A helical minibinder against a GIN domain protein from Sphingomonadales

A methionine lay at the heart of this site, offering its flexible, hydrophobic side chain from a face of beta strands bordered by arginines and other polar residues. It belonged to the target, a putative auto-transporter adhesin head GIN domain-containing protein from Sphingomonadales. All structures here were computed, and every statement about binding was inferred from them, with nothing measured.

The target sequence, which may be one domain of the protein, was: MHDHRHGTGQGALRALIAASVAVASPAVAATRGYTITSFDAIRVDAPVIVILTTGEGASARAQGDQGALDRLQVNVSGRSLSITMDRLRPGEKSVGAPTLRLSTGMVDRVMLTGGGSVLVNRLKGLRGQIVLGGNGDVEIADVQLDRIDLMLAGGGRATLAGRSGVANIHVNGPGAVAAEGLRARQADISNDGPGSVALTAEVTAKIVASGSGDVTVDGKPACTVDNRGTGRILCGGVPY

The starting design, a minibinder of 70 residues, was: FHFEVRPVESDEDFQRQMKELLRRFADAFFSGGVDPDEALEQYRRLQEELYREYEEFQARERRRNGHGRN

This is the structural model for those sequences.
């Protein structure tokens, strides 16, 4: 008569020991600091994630894969900061976009090309000029300007929130201006093509549209609309 | 700044002209010697013209593709 219980206790104890399986350490992203002078304009021409804080002293710090950081160029000339990336060399693997955290006192000009992104906490002062070309993203979380000018060409997205006296918005191509959270006293909008524009106006809104894209201006402004295209234009809740 | 829009001959040609326009604009816009408002207005006009040439190119290509040849 065989008893098959004699091995069970030893196996259970070995199973508990097996619970100590080694776990691989997570990969650590590299960090690189840059010594920069104060700047009031930023030109980004690279697939880089830029996080810009205004109202603080000048600083620059990047995080990402070492190979991406080795290609990242951060240069100040005069009061303009320029951000580019070197091309991949033969045999180099493509890696994720690096993140560049920046700070400075105030900024009045932002340009993004190259498919990256720029997030700005606040633009404050008399004016700000934003140029977005290509398929990247710009976000201004808090606009506090007397005047903001936005030019969008290509398939990117600009997101704006806050307040301005004047907002001038020009869109060419299939991109989008998502500025429902921006309240402008006076809004001037040109939308040429299939792209979309949305914002809020308080006093006046002037819209020129050529193409199939939609324009929506919320609020109760005095509207002047020249719709030369096929898109849906709503201004102050009234279709045009 | 100076840039002349030429008729667009391909998708690649449009991208080349747009890239060069943006480069020249950015040099003027970020320089200390040029009024950025004037640079921005000039860029707006030139961008509109280049997109117009691109639309004309696309229309020509639609006609060619629509001729029904095998």
């Amino acid at each position: 008569m065989h008893d098959h219980r004699h091995g069970t206790g030893q196996g259970a104890l070995r199973a508990l020991i097996a619970a100590s399986v080694a776990v691989a350490s997570p990969a650590v992203a590299a960090t690189r600091g840059y010594t920069i002078t104060s700047f009031d304009a930023i030109r980004v021409d690279a697939p880089v994630i830029v996080i810009l804080t205004t109202g603080e002293g000048a600083s620059a710090r990047a995080q990402g894969d070492q190979g991406a950081l080795d290609r990242l160029q951060v240069n100040v000339s005069g009061r303009s900061l320029s951000i580019t990336m070197d091309r991949l060399r033969p045999g180099e693997k493509s890696v994720g976009a690096p993140t560049l955290r920046l700070s400075t006192g105030m900024v009045d000009r932002v340009m993004l090309t190259g498919g990256g992104s720029v997030l700005v906490n606040r633009l404050k002062g008399l004016r700000g000029q934003i140029v977005l070309g290509g398929n990247g993203d710009v976000e201004i979380a808090d606009v506090q300007l007397d005047r903001i000018d936005l030019m969008l060409a290509g398939g990117g997205r600009a997101t704006l929130a806050g307040r301005s006296g004047v907002a001038n918005i020009h869109v060419n191509g299939p991109g989008a201006v998502a500025a429902e959270g921006l309240r402008a006293r006076q809004a001037d909008i040109s939308n040429d093509g299939p792209g979309s524009v949305a914002l809020t106006a308080e006093v006046t809104a002037k819209i020129v549209a050529s193409g199939s894209g939609d324009v929506t201006v919320d609020g109760k402004p005095a509207c002047t609309v020249d719709n030369r295209g096929t898109g849906r234009i709503l201004c102050g809740g009234v279709p045009y | 700044f100076h840039f002349e829009v030429r008729p667009v001959e391909s998708d690649e040609d449009f991208q080349r002209q747009m890239k060069e326009l943006l480069r020249r604009f950015a040099d003027a816009f970020f320089s200390g010697g040029v009024d950025p408002d004037e640079a921005l207005e000039q860029y707006r006009r030139l961008q509109e013209e280049l997109y117009r040439e691109y639309e004309e190119f696309q229309a020509r290509e639609r006609r060619r593709n629509g001729h029904g040849r095998n």

That methionine was M111. The binder's first helix covered it with F25, A26 and F30, while F29 lay against target R109, Q129 and V131, and D27 paired with target R43. The second helix ran from D37, beside target R127, through L40, Y43 and R44 on target M151, to Q47 and Y51 at target N172. Each candidate was made from the current lead, initially this design, and compared with it.

The first candidate carried D37->S/Y51->F, both in the second helix, and its predicted binding was weaker. D37 had formed a salt bridge with target R127 and a hydrogen bond with Q129, while Y51 had rested against target N172 and G173. Serine has no charge to offer an arginine, and phenylalanine lacks the tyrosine hydroxyl. The candidate could not be placed reliably on the target, and the effects of the two mutations could not be separated.

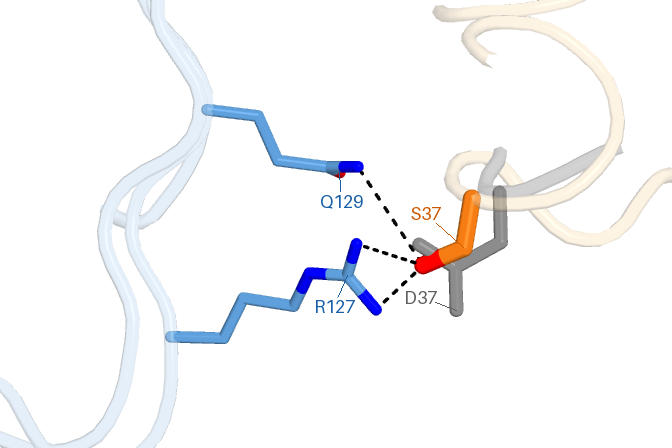
Binder D37->S is shown with the old side chain in gray, the new one in orange, and target R127 and Q129 in blue. Here and below, any dashes link polar atoms that lie close in one sampled model; the description keeps to bonds found in a majority of the models.

In the first helix, D27->W was predicted to be damaging. The aspartate had made a salt bridge with target R43. Tryptophan can stack against arginine, but no dependable arrangement emerged here, which suggested that the charge pair was worth more than a large ring.

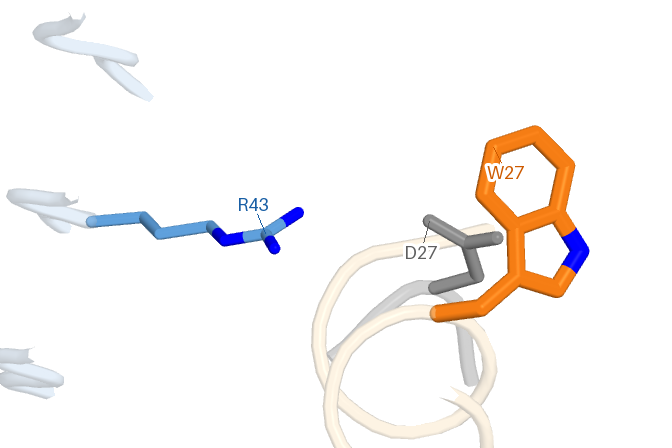
Binder D27->W is shown beside target R43.

With A26->L/D37->Y, one mutation in each helix, predicted binding was much weaker. A26 had sat against target R43 and M111, where a leucine may have been too bulky, and tyrosine removed the charge that had paired with target R127. Either change could have left the binder without a well-defined position.

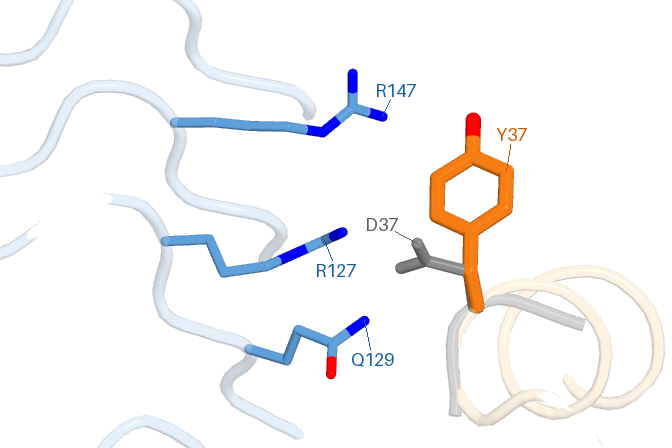
Binder D37->Y is laid onto the earlier design's pose, near target R127, Q129 and R147.

On its own, D37->W had a negative predicted effect. An indole cannot reproduce the carboxylate's pairing with target R127, and its own contacts remained uncertain. The aspartate had been close to the like charge of target D149, but any relief from that repulsion apparently did not cover the loss.

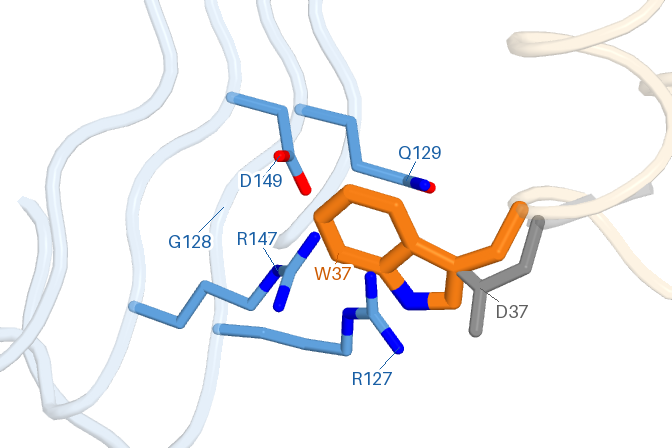
Binder D37->W is superimposed on the earlier design's pose, with target R127, G128, Q129, R147 and D149.

F30->P was predicted to be severely damaging. From the first helix, F30 had spread across target A41, I42, R43, S80 and M111. Proline offers far less surface and lacks the backbone NH that a helix uses for hydrogen bonding, so both packing and local shape may have suffered. No convincing complex was obtained.

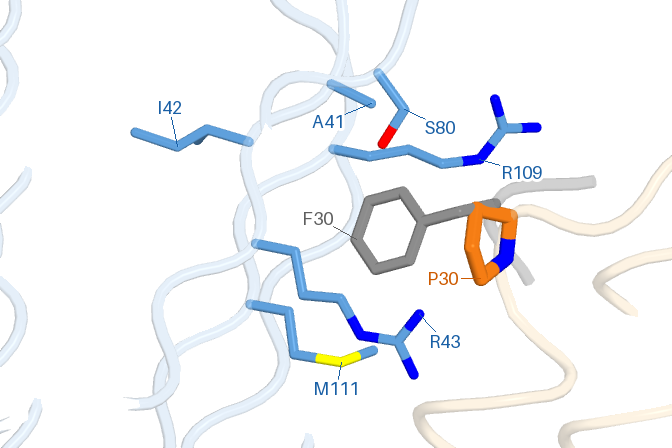
Binder F30->P is shown among target A41, I42, R43, S80, R109 and M111.

For M18->L/E55->R, predicted binding was stronger, and this candidate became the current lead. Position 18, in the first helix, had no lasting contact with the target as either residue. E55 in the second helix had none either, but R55 formed a salt bridge with target D192, and binder E48 no longer sat close to that acid. The charge reversal was the likelier explanation, although neither mutation was tested alone. Both were carried forward.

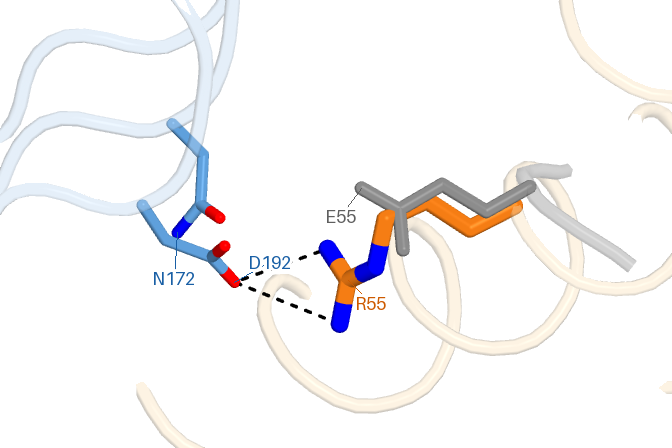
Binder E55->R is shown with target N172 and D192.

The predicted effect of F29->Y/F30->I, at neighbouring positions in the first helix, was strongly negative. In the current lead, F29 lay against target R109 and Q129 and made a backbone hydrogen bond to R109, while F30 supplemented its packing with a backbone hydrogen bond to target S80. The new contacts were unresolved. A branched isoleucine may have been a poor substitute for a flat ring, but the added hydroxyl at 29 could also have contributed.

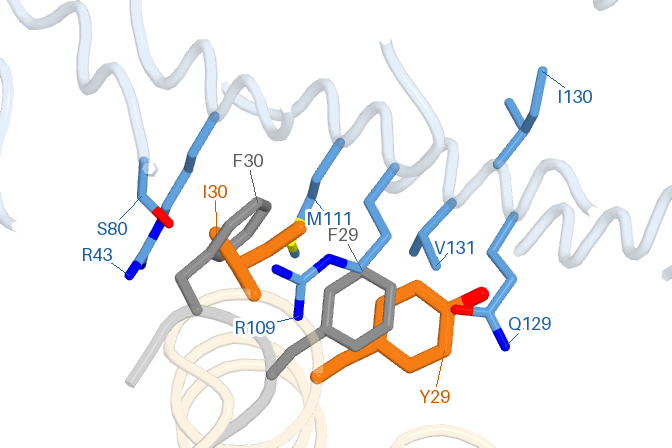
Binder F29->Y/F30->I is shown with target R43, S80, R109, M111, Q129 and V131.

F25->I made predicted binding much weaker. This ring in the first helix had covered target M111 and V131, the hydrophobic middle of the site. Isoleucine is also hydrophobic, but it is shorter and branches next to the backbone. The candidate had no settled placement, so reach and shape probably mattered as well as nonpolar character.

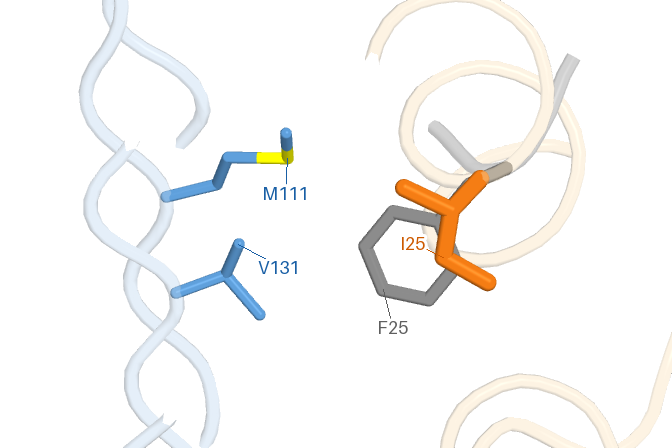
Binder F25->I is shown against target M111 and V131.

Early in the second helix, P36->Y was predicted to be highly damaging. The proline had touched target R109 in the current lead, whereas the tyrosine could not be located with confidence. Proline often suits the beginning of a helix, and a large aromatic residue may have disturbed the backbone there or crowded the arginine.

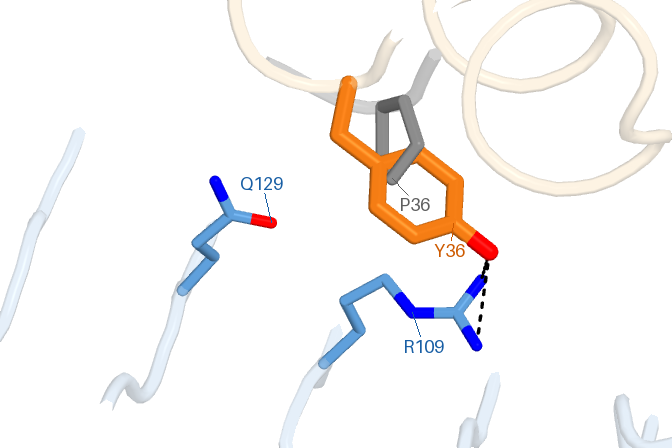
Binder P36->Y is shown near target R109 and Q129.

F30->Q/R44->L altered both helices and had a large negative predicted effect. Glutamine put a polar amide where the ring had covered the patch around target A41 and M111. Leucine shortened a side chain that had lain along target M151 and H170. With no trustworthy complex and neither mutation tried alone, the loss could not be assigned to one of them.

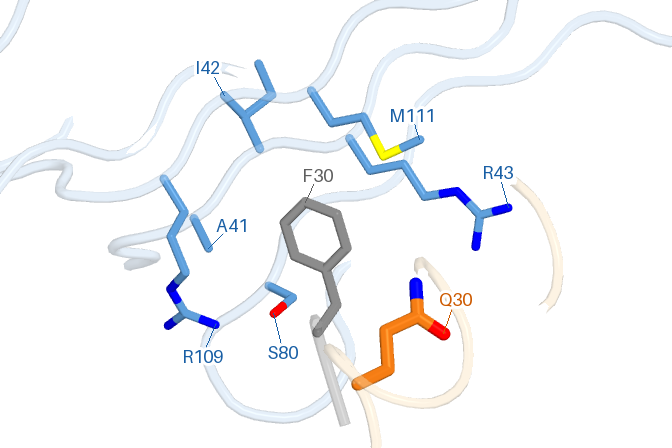
Binder F30->Q is laid onto the earlier design's pose, among target A41, I42, R43, S80, R109 and M111.

Predicted binding was far weaker with Q47->H, in the second helix. The glutamine had fitted against target A153 and N172 and made a hydrogen bond to N172. Histidine can also form hydrogen bonds, but its rigid ring presents them at different distances and angles. That mismatch was a plausible cause, although the candidate's own geometry was too uncertain to confirm it.

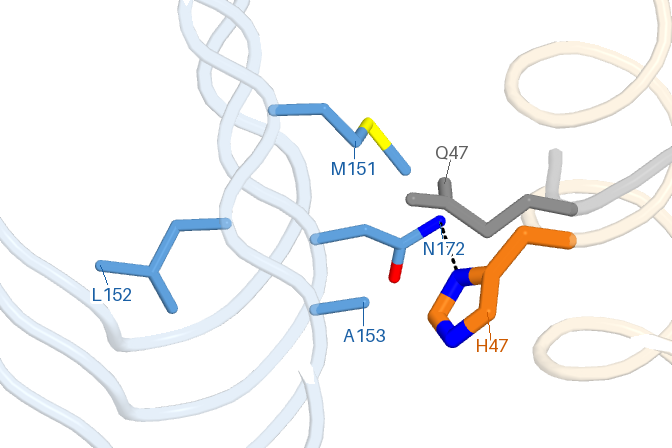
Binder Q47->H is shown with target M151, L152, A153 and N172.

D37->I was predicted to be very damaging. Isoleucine could supply neither the salt bridge to target R127 nor the side-chain hydrogen bond to Q129, and no clear binding mode emerged. Small polar, aromatic and aliphatic replacements had now all appeared in poorer candidates, which pointed to the missing carboxylate as their shared problem.

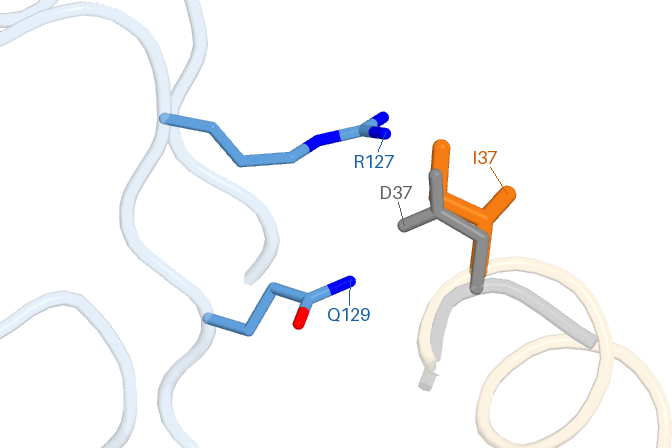
Binder D37->I is superimposed on the earlier design's pose, beside target R127 and Q129.

Back in the first helix, F29->M gave much weaker predicted binding. The phenylalanine had presented a flat face to target R109 and Q129. Methionine is narrower and more flexible, and probably could not support those long side chains as a ring did. Where it would sit remained unclear.

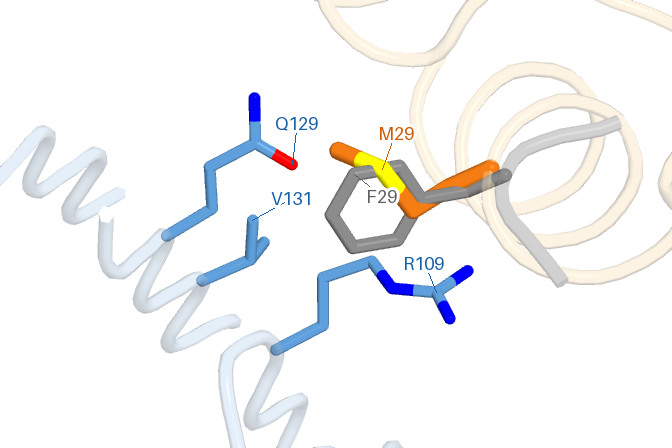
Binder F29->M is shown with target R109, Q129 and V131.

E48->D, in the second helix, was predicted to be advantageous and was kept in the current lead. The glutamate had only grazed target N172, whereas the aspartate made hydrogen bonds to both H170 and N172. Nearby, binder Y51 regained contact with target G173. Removing a methylene seemed to put the carboxylate at a better distance from its partners, enough to outweigh its closeness to the negative charge of target D192.

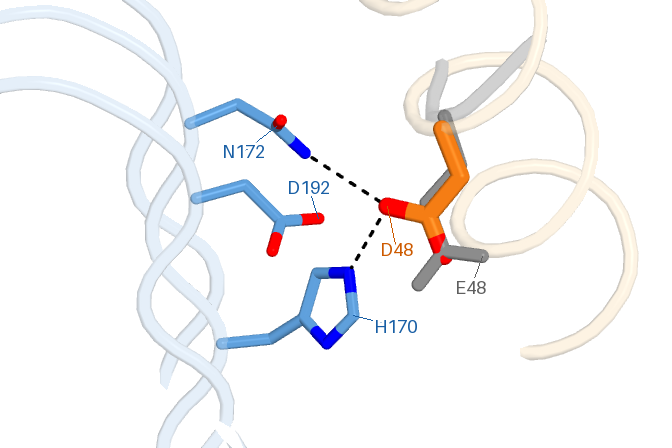
Binder E48->D is shown with target H170, N172 and D192.

With F29->W, predicted binding was much stronger, and the candidate took over as the current lead. Tryptophan kept the backbone hydrogen bond to target R109 and the packing against R109 and Q129, and it also reached M111 and V131. Elsewhere, binder L22 met target G133, binder Y43 met target V131, and binder D48 was no longer close to target D192. The larger ring appeared to link the polar edge of the site to its hydrophobic middle. This fitted the result with methionine, while tyrosine had only been tried alongside a mutation at 30.

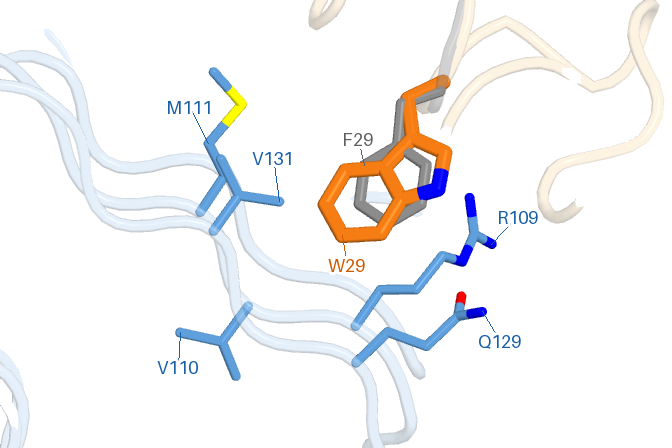
Binder F29->W is shown with target R109, V110, M111, Q129 and V131.

Next to it, F30->E had a strongly negative predicted effect. The glutamate still touched target R43 and S80 and added a salt bridge with R43, but it gave up A41, I42 and M111. Binder W29 also changed partners, trading its packing against target Q129 and V131 for contact with V110 and a hydrogen bond to Q129. Binder L22 lost target G133, while binder L40 picked up target D149. The new polar contacts apparently could not repay the loss of hydrophobic coverage.

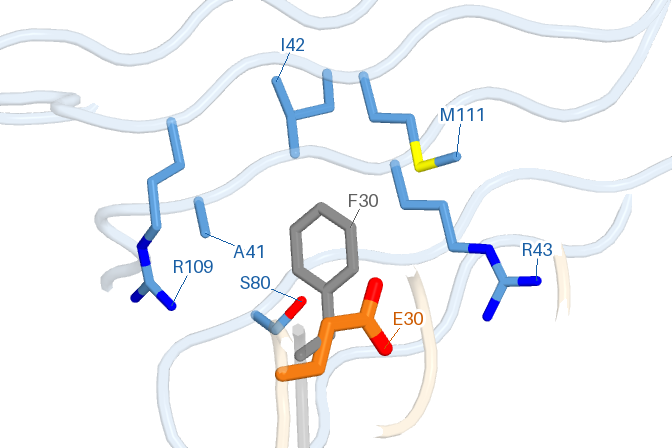
Binder F30->E is shown among target A41, I42, R43, S80, R109 and M111.

A26->L/D48->N was predicted to be severely damaging. A26 in the first helix had nestled against target R43 and M111, and D48 in the second had made hydrogen bonds to target H170 and N172. The candidate gave no reliable picture of what replaced those contacts. Both candidates containing L26 fared very poorly, consistent with a tight space, but each had a second mutation, and the loss of charge at 48 may also have mattered.

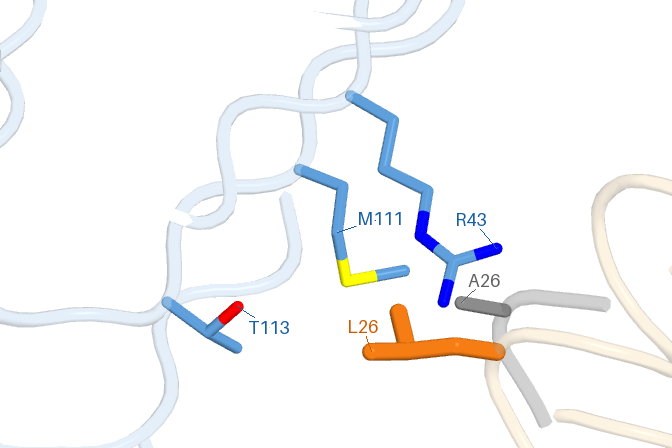
Binder A26->L is shown beside target R43, M111 and T113.

The best design overall therefore carried M18->L/F29->W/E48->D/E55->R. Its predicted binding was much stronger than that of the starting design, and its interface was modelled with confidence.

Its sequence was: FHFEVRPVESDEDFQRQLKELLRRFADAWFSGGVDPDEALEQYRRLQDELYREYREFQARERRRNGHGRN

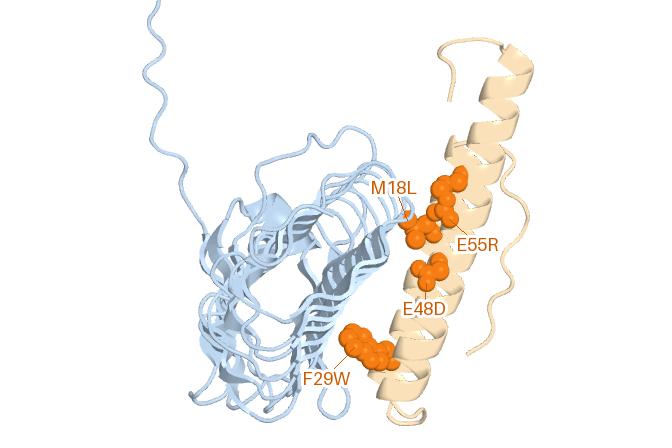
The whole final complex is shown with the target in pale blue, the binder in pale orange, and the side chains that differ from the start as orange spheres.

On the binder's first helix, the predictions favored broad aromatic coverage around target M111 and V131, with phenylalanine at 25 and 30 and tryptophan at 29. They also favored aspartate at 27 opposite target R43 and, less certainly, a small residue at 26. L22 extended this surface over target M111, T113 and G133, and L40, Y43 and R44 on the second helix covered target M151, although none of these was varied alone.

Along the rest of the second helix, the predictions favored closely matched polar groups: aspartate at 37 for target R127 and Q129, glutamine at 47 for target N172, the short acid at 48 for target H170 and N172, and probably arginine at 55 for target D192. Proline was preferred to tyrosine at 36, and Y51 ended with a hydrogen bond to the backbone of target G154. The changes to avoid, on these predictions, were replacing the rings at 25, 29 or 30 with nonaromatic side chains, removing the acids that faced the target's arginines, probably adding bulk at 26, and buying a salt bridge at the cost of the hydrophobic packing around target M111.